The target is a DNA polymerase beta domain-containing protein from Bryobacterales, and the sequence shown may be just one domain of it. The site of interest spans helices, strands and neighbouring loops.

Target sequence: MTLASGIEVSLESLAAICSRYRIRELAVFGSAARGDMRPGSDVDILVEFEPGTHPGLGFFRLEEELSELFGRRVDLGRKSLLKPLVRPSVLRDAVVLYAA

The binder is an antibody Fv, numbered sequentially along each chain.

Starting heavy and light chains: VH: EVQLQESGPSLVKPSQTLSLTCSVTGDLVSDHKWSWIRKFPGNKLEYMGYINKLLEEVYHPSLKSRISITRDTSKNQHYLQLSSVTTEDTATYYCANGGGEYWGEGTLVTVSA VL: DIVLTQSPATLSVTPGDSVSLSCRASQSIDTDLHWYQQKSHESPRLLIKYASKLLSGIPSRFSGSGSGTDFTLSINSVETEDFGMYFCQQVLTFPPTFGGGTKLEIK

Backbone model:
């Protein structure tokens, strides 16, 4: 799959990563989703984990694996922790790439 | 090229709030995850916490009750506040990006009566 | 918290020597270990991430190896600009913790 930013992502590889980390939903948001990404900007990724999942300490490794997959630095955030002020704009831009 | 510079007081009295500023040039503060790290006398480094692009704040458990990391996109700065300081908070304080590729020069803060 | 133990605390060498610095984790951290260099009056400089991935711009005489609990930073033919402190950092579990450091100094 090719994002609006021109970044190519293997959906099969993405699904394998998401399954290992018990991710329910993964989306791209921000400039990478809109297609107005600056050179060198991180890819913003939003995840929701399966209920009862405590990714906490594996979060850095997940971020690195996704960075390798996207071919760019990934900035990983959790959907369940979005602040009310930013939630509408983040979700408006989001493009879901994986749903369990 | 991204450059980071810490600023703030070099001397703080016990029980006061330590407030530091990290000024960012060469990129937007909104485009990165930002962290604070401190180095105690004796070369012990401690990762204090970070704020990400979505304003999610994650802090070292021992600091959670008295630390705040915030940002201001209009000034292109991010900030550290540490309340109720003691002499054990004497350290050199660094700001860095989340990956550790860019660090400020560091600022020594002494907590003394 | 994961404790990282670095050894030796001080390593005295002559320029041109090849050296190895050790970092041992209190529990398995897979390959989730970074190495930093810090010279006097400078900020830390990231050399290696995830045990063996050398950052762009870092001289090829630096290399990292290891997994699980035992990790090594190697410097092939030490140069005078290499003297200073070296820290390992685990990045598997929050908070990311640092080792106590190894001082590389001129003999």
């Amino acid at each position: 799959m090719t994002l609006a930013s021109g970044i190519e992502v293997s959906l099969e590889s993405l699904a394998a990563i998401c399954s290992r980390y018990r991710i329910r939903e993964l989306a791209v948001f921000g400039s990478a989703a809109r297609g107005d990404m600056r050179p060198g900007s991180d890819v913003d990724i939003l995840v929701e984990f399966e209920p009862g999942t405590h990714p906490g300490l594996g979060f850095f490794r997940l971020e690195e694996e996704l960075s390798e997959l996207f071919g760019r630095r990934v900035d990983l955030g959790r959907k369940s922790l979005l602040k009310p002020l930013v939630r509408p704009s983040v979700l408006r831009d989001a493009v879901v790439l994986y749903a369990a | 090229e991204v450059q980071l510079q810490e600023s703030g007081p070099s001397l703080v009295k016990p029980s006061q709030t330590l407030s530091l500023t990290c000024s960012v040039t060469g990129d937007l503060v909104s485009d990165h995850k930002w962290s604070w790290i401190r180095k105690f006398p004796g070369n012990k480094l401690e990762y204090m916490g970070y704020i990400n692009k979505l304003l999610e704040e994650v802090y070292h458990p021992s600091l959670k009750s008295r630390i705040s990391i915030t940002r201001d996109t209009s000034k292109n700065q991010h900030y550290l506040q540490l309340s109720s300081v003691t002499t054990e908070d004497t350290a050199t304080y660094y700001c860095a990006n989340g990956g550790g590729e860019y660090w400020g020069e560091g600022t020594l803060v002494t907590v003394s009566a | 918290d994961i404790v990282l133990t670095q050894s030796p605390a001080t390593l005295s060498v002559t320029p041109g020597d090849s050296v190895s610095l050790s970092c041992r984790a209190s529990q398995s951290i897979d390959t989730d270990l970074h190495w930093y260099q810090q010279k006097s009056h400078e900020s830390p400089r990231l050399l290696i991430k995830y045990a063996s991935k050398l950052l762009s711009g870092i001289p090829s005489r630096f290399s990292g190896s290891g997994s699980g609990t035992d990790f090594t930073l190697s410097i092939n033919s030490v140069e005078t600009e290499d003297f200073g402190m070296y820290f390992c950092q685990q990045v598997l579990t929050f908070p990311p913790t640092f080792g106590g450091g190894t001082k590389l100094e001129i003999k």

All structures and binding outcomes here are computed, and none has been measured. Each mutant is compared with the parent sequence, meaning the best design so far.

## Mutant 1: heavy D31E, light L92F

Heavy D31E lengthens an acid in CDR-H1, and light L92F puts a ring in CDR-L3. The starting antibody cannot be placed reliably on the target, so the old contacts are unknown.

The predicted grip neither tightens nor loosens. Heavy E31 only grazes target S41 and D42, and light F92 grazes target L57, apparently too lightly to matter. Neither replacement is kept.

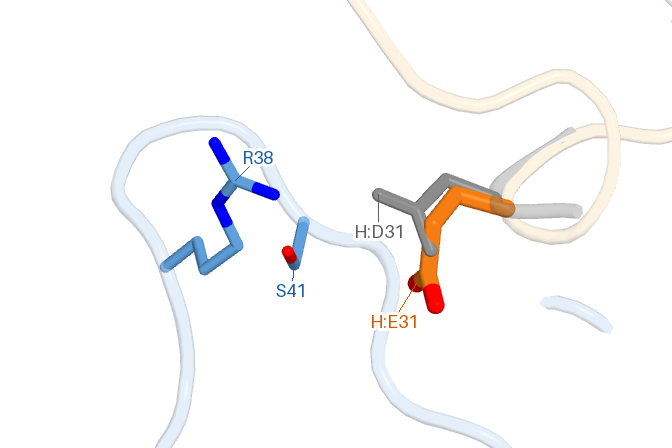
Heavy D31E near target R38 and S41, with the old side chain gray, the new one orange and target residues blue. Dashes in these pictures mark polar contacts in a single prediction; the text goes by what most predictions agree on, which may be fewer bonds.

## Mutant 2: heavy E56Q

Heavy E56Q turns a CDR-H2 acid, whose contacts are likewise unknown, into an amide.

Predicted affinity improves, and this becomes the parent sequence. Heavy Q56 hydrogen-bonds to the backbone of target R78 and L81 and rests against L81. Glutamine can donate hydrogen bonds to backbone carbonyls and charged glutamate cannot, which may explain the gain.

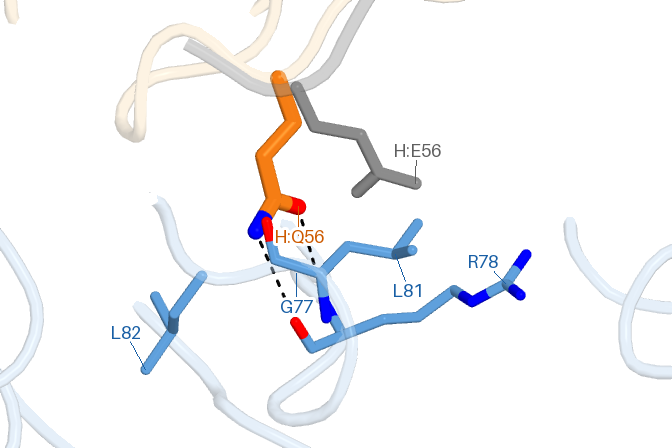
Heavy E56Q with target G77, R78, L81 and L82.

## Mutant 3: heavy G99D

Heavy G99D adds an acid to CDR-H3, where the glycine just brushes target R73.

Against the parent sequence, the prediction is a tie. Heavy D99 forms a salt bridge with R73, but the cost of shedding water may cancel the attraction. The glycine stays.

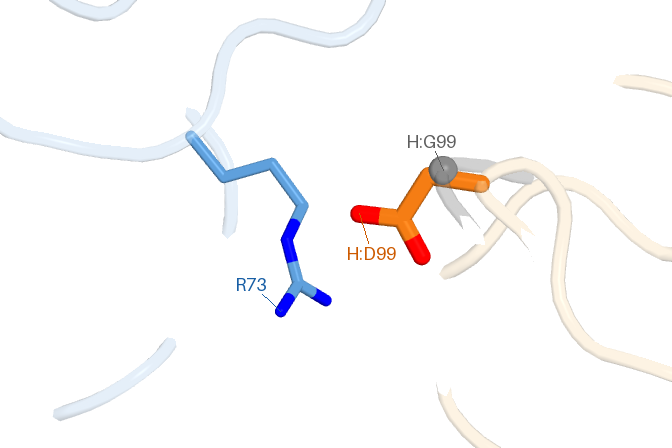
Heavy G99D beside target R73.

## Mutant 4: heavy N52H, light T31I

Heavy N52H alters a CDR-H2 residue that skims target D75, L76 and G77. Light T31I removes a CDR-L1 hydrogen bond to target R61.

The modelled grip is about the same, so neither is kept. Heavy H52 hydrogen-bonds to target D75 and the L76 backbone, while light I31 leans on R61. However, heavy L55 and Q56 lose hydrogen bonds to target K83 and R78, so gains and losses may balance.

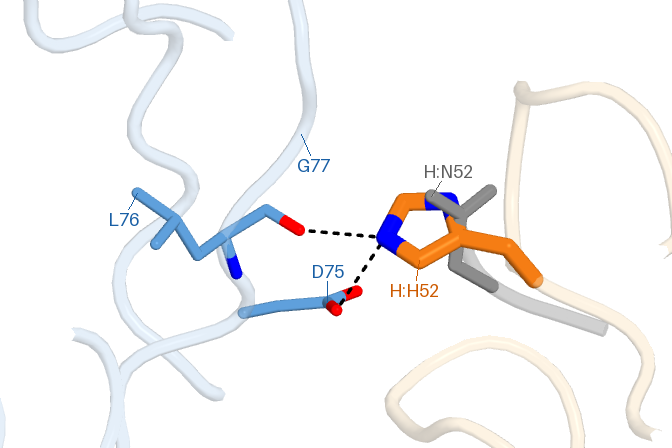
Heavy N52H with target D75, L76 and G77.

## Mutant 5: heavy D27N

Heavy D27N neutralizes a CDR-H1 residue that forms a salt bridge with target R38.

Computed affinity holds steady, and the parent sequence stands. Heavy N27 makes no lasting contact, while light T93 now meets target L57. This particular bridge seems dispensable.

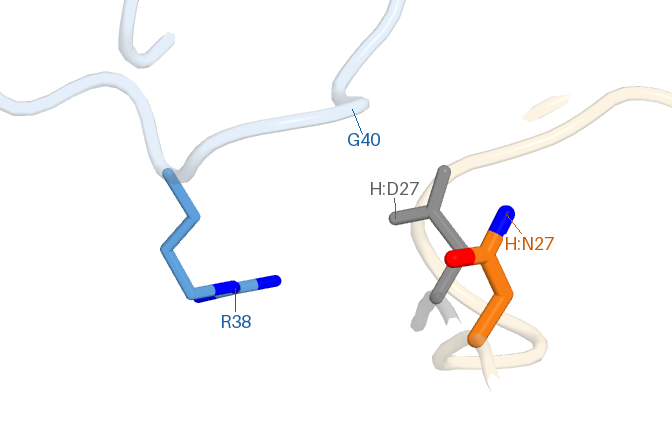
Heavy D27N near target R38 and G40.

## Mutant 6: heavy D27A, heavy Y50S

Heavy D27A removes the same bridge, and heavy Y50S removes a CDR-H2 ring lightly touching target F59.

The predicted advantage goes to the parent sequence, and the mutant has no reliable placement. Since heavy D27N is tolerated, suspicion falls on losing the tyrosine, although the pair does not isolate it.

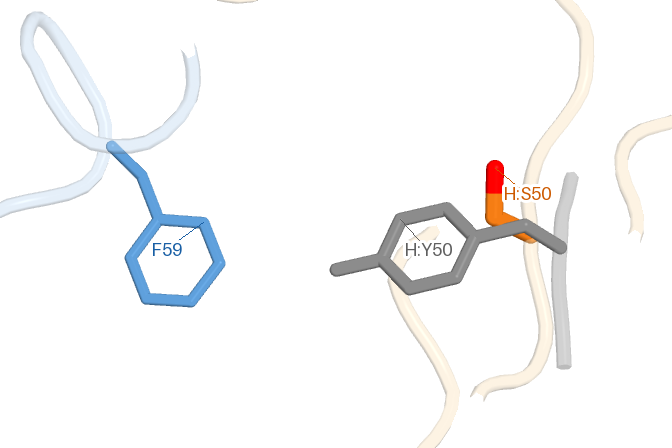
Heavy Y50S beside target F59.

## Mutant 7: heavy L55F, light F94D

Heavy L55F enlarges a CDR-H2 residue whose backbone hydrogen-bonds to target K83. Light F94D puts an acid in CDR-L3, where the ring grazes target F60.

The predicted grip is essentially unchanged, and neither is kept. The antibody shifts: heavy F55 only brushes K83, while light D94 lies against target G56 and bonds backbone to backbone with target H54. Salt bridges to target R38 and R73 go and one to D75 appears, suggesting an even trade.

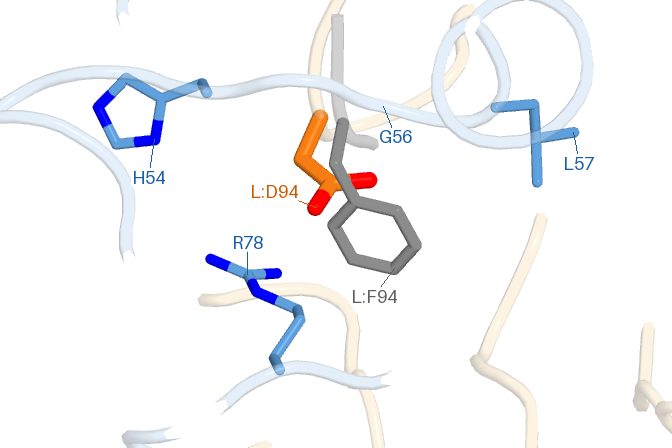
Light F94D with target H54, G56, L57 and R78, the old binder laid onto the new pose.

## Mutant 8: heavy Q56L, light T31E

Heavy Q56L removes the amide that bonds to the backbone of target R78 and L81. Light T31E puts an acid in place of the threonine bonded to target R61.

Predicted affinity declines sharply, and the pair is dropped. No dependable arrangement emerges. Leucine's side chain cannot hydrogen-bond, which fits the lesson of mutant 2, but light E31 may share the blame.

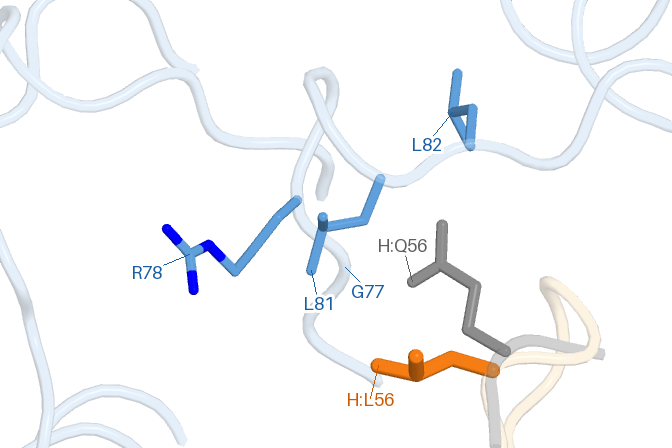
Heavy Q56L with target G77, R78, L81 and L82.

## Mutant 9: light Y50G

Light Y50G removes a CDR-L2 tyrosine that hydrogen-bonds to the backbone of target F60 and lies against R61 and E64.

The prediction favors the parent sequence, and the mutant's position becomes uncertain. Glycine offers neither ring nor hydroxyl, so an anchor on this helix is probably lost.

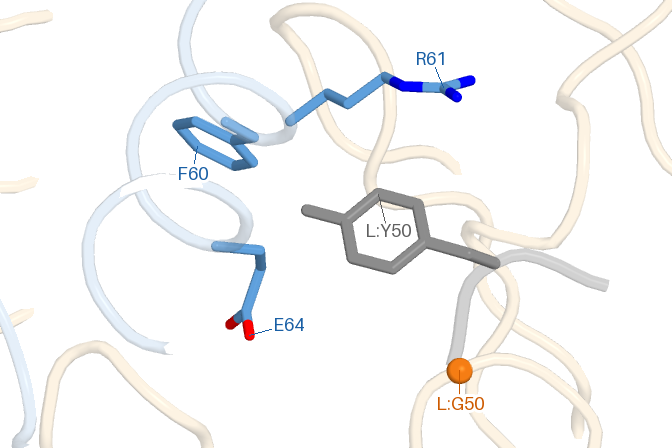
Light Y50G with target F60, R61 and E64.

## Mutant 10: light D32S

Light D32S removes the CDR-L1 acid that forms a salt bridge with target R61.

The modelled grip loosens, so the aspartate stays. Again the antibody cannot be placed with confidence. Unlike the bridge from heavy D27, this one appears to matter, and neutral serine is a poor substitute.

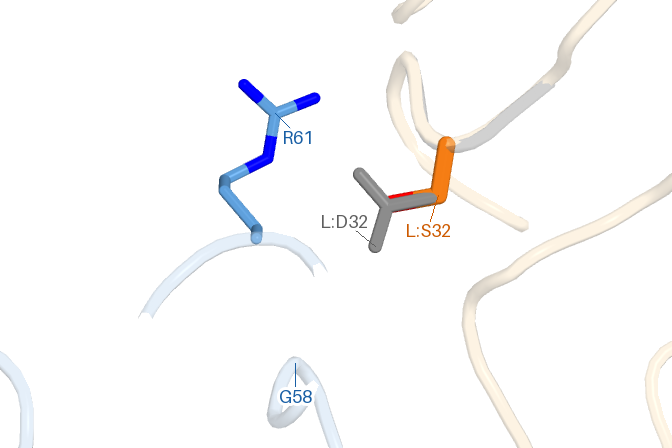
Light D32S with target G58 and R61, the mutant laid onto the earlier design's pose.

## Mutant 11: light F94L, light P95A

Both replacements are in CDR-L3. Light F94 grazes target F60, and light P95 has no consistent contact.

Predicted affinity improves greatly, making this the parent sequence. Light L94 nestles against target G56, F59 and F60, and light K49 no longer sits close to the like-charged target R73. Leucine may fit this hydrophobic patch better than a flat ring. Light A95 makes no steady contact, but losing proline could reshape the loop, so the credit belongs to the pair.

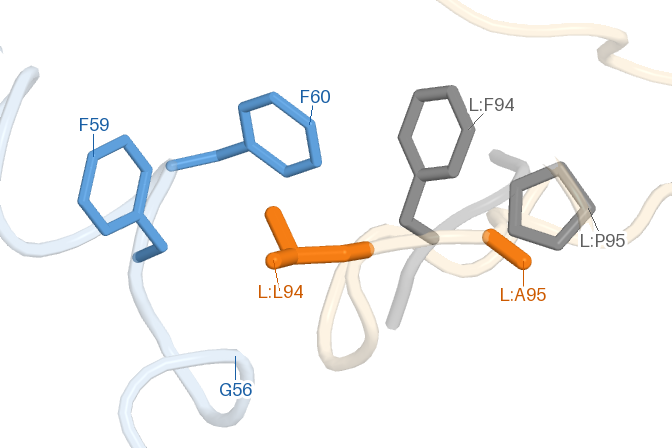
Light F94L and P95A with target G56, F59 and F60.

## Mutant 12: heavy G99N

Heavy G99N adds an amide to CDR-H3, where the glycine now has no stable contact.

The computed comparison is a draw, so the glycine stays. Heavy N99 merely brushes target R73. Light D30 and K53 gain salt bridges to target R61 and E64, while light T31 loses its bond to R61. As with aspartate, a side chain here seems to add little.

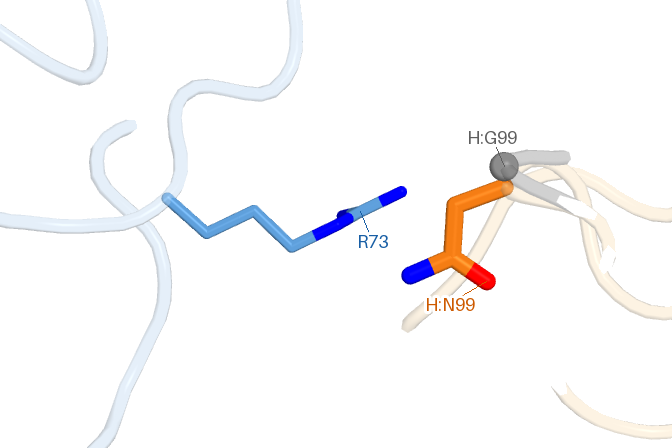
Heavy G99N beside target R73.

## Mutant 13: heavy K53S, heavy L54F

In CDR-H2, heavy K53S shortens a lysine that forms a salt bridge with target D44 and rests on D75. Heavy L54F enlarges a leucine touching target F29 and L82.

The predicted grip tightens markedly, and both replacements enter the parent sequence. Heavy S53 hydrogen-bonds to target D44 and D75, and heavy F54 spreads across target F29, D44, L46, D75 and G77. In CDR-H1, heavy L28, D31 and H32 gain contacts with target R38, S41 and D42. A small donor beside a broad ring probably seats the loop closer to the strands, though their separate contributions are unknown.

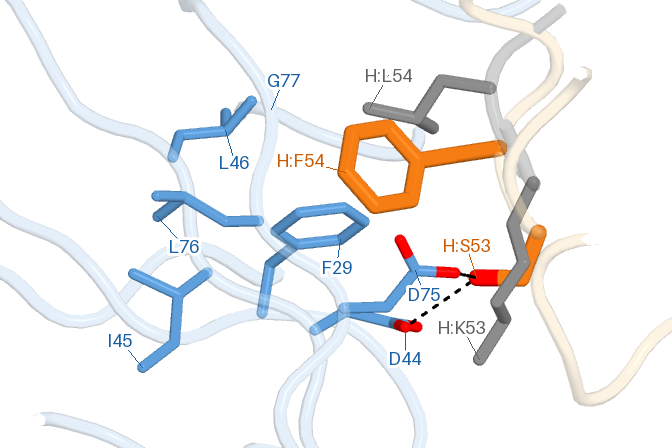
Heavy L54F and K53S with target F29, D44, L46, D75 and G77.

## Mutant 14: heavy D31E, heavy F54L

Heavy D31E lengthens the acid that bridges to target R38 and hydrogen-bonds to S41. Heavy F54L restores leucine where the ring covers the strands.

Computed affinity declines steeply, and both are discarded. Heavy E31 keeps both polar links but loses its close fit against S41. Heavy L54 touches target F29, L82 and V90, and heavy K33 and N52 lose contact with target D75. The missing ring is a likely cause, but the longer acid may contribute.

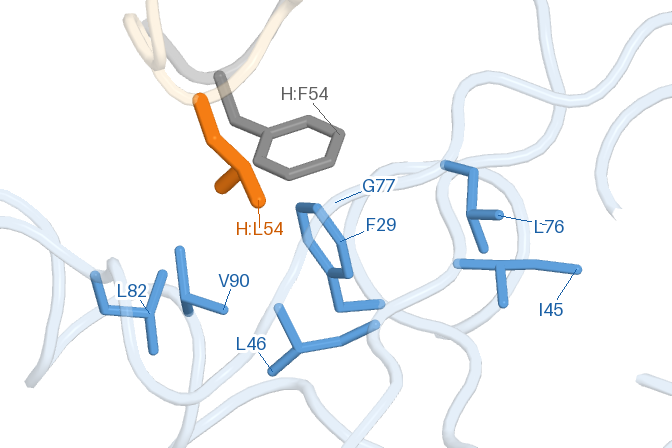
Heavy F54L with target F29, L46, G77, L82 and V90.

## Mutant 15: heavy D31N

Heavy D31N keeps the size of the residue facing target R38 and S41 but removes its charge.

The parent sequence has the predicted advantage and is retained. Heavy N31 still bonds to S41 and adds a backbone link to target D42, but the R38 bridge disappears, as does the hydrogen bond from heavy H32 to D42. This lone replacement suggests that the charge matters.

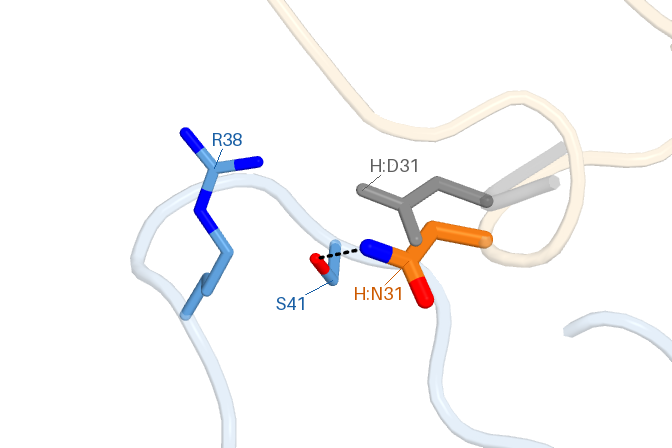
Heavy D31N with target R38 and S41.

## Mutant 16: heavy D31T, light L94I

Heavy D31T also removes the acid paired with target R38. Light L94I moves the branch point of the side chain lying against target G56, F59 and F60.

The predicted grip loosens greatly, and neither is kept. Heavy T31 touches target S41 and the D42 backbone but makes no salt bridge, and light I94 only skims its patch. Both ends of the interface probably suffer, in unknown proportions.

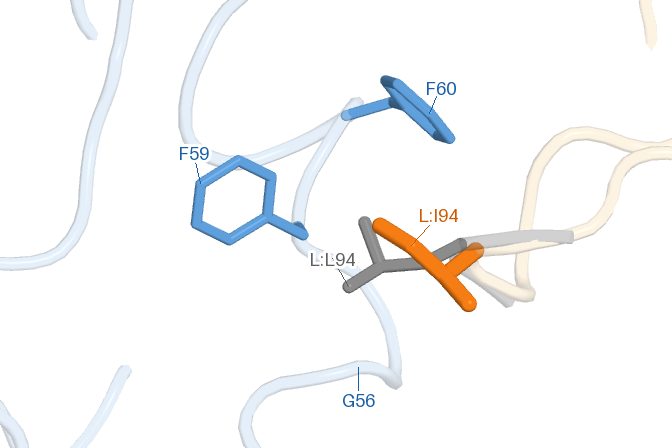
Light L94I with target G56, F59 and F60.

## What the target wants

The best design is mutant 13, carrying heavy K53S, L54F and E56Q with light F94L and P95A. It has a confidently modelled interface and is predicted to bind far better than the start.

Final heavy and light chains: VH: EVQLQESGPSLVKPSQTLSLTCSVTGDLVSDHKWSWIRKFPGNKLEYMGYINSFLQEVYHPSLKSRISITRDTSKNQHYLQLSSVTTEDTATYYCANGGGEYWGEGTLVTVSA VL: DIVLTQSPATLSVTPGDSVSLSCRASQSIDTDLHWYQQKSHESPRLLIKYASKLLSGIPSRFSGSGSGTDFTLSINSVETEDFGMYFCQQVLTLAPTFGGGTKLEIK

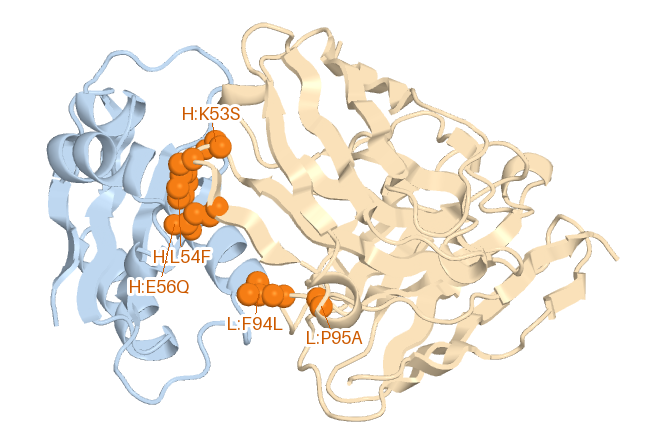
The whole final complex, with the target pale blue, the binder pale orange and side chains that differ from the start as orange spheres.

On the target's strands and adjoining loops, the predictions favor a small hydrogen-bond donor at heavy 53 for target D44 and D75, together with an aromatic ring at heavy 54 over target F29, L46 and G77. They also favor a neutral amide at heavy 56 for the backbone around target R78, and aspartate at heavy 31 for target R38 and S41.

Around the helix bearing target F59, F60 and R61, they favor tyrosine at light 50, an acid at light 32, and leucine at light 94 paired with alanine at light 95. Heavy Y50, which ends up against target F60, is probably worth preserving.

The predictions argue against neutralizing heavy D31 or light D32 and against stripping light Y50. Less certainly, they discourage shrinking heavy F54, making heavy 56 hydrophobic or putting isoleucine at light 94. A salt bridge alone guarantees nothing: adding one at heavy 99 or removing one at heavy 27 leaves predicted binding about the same.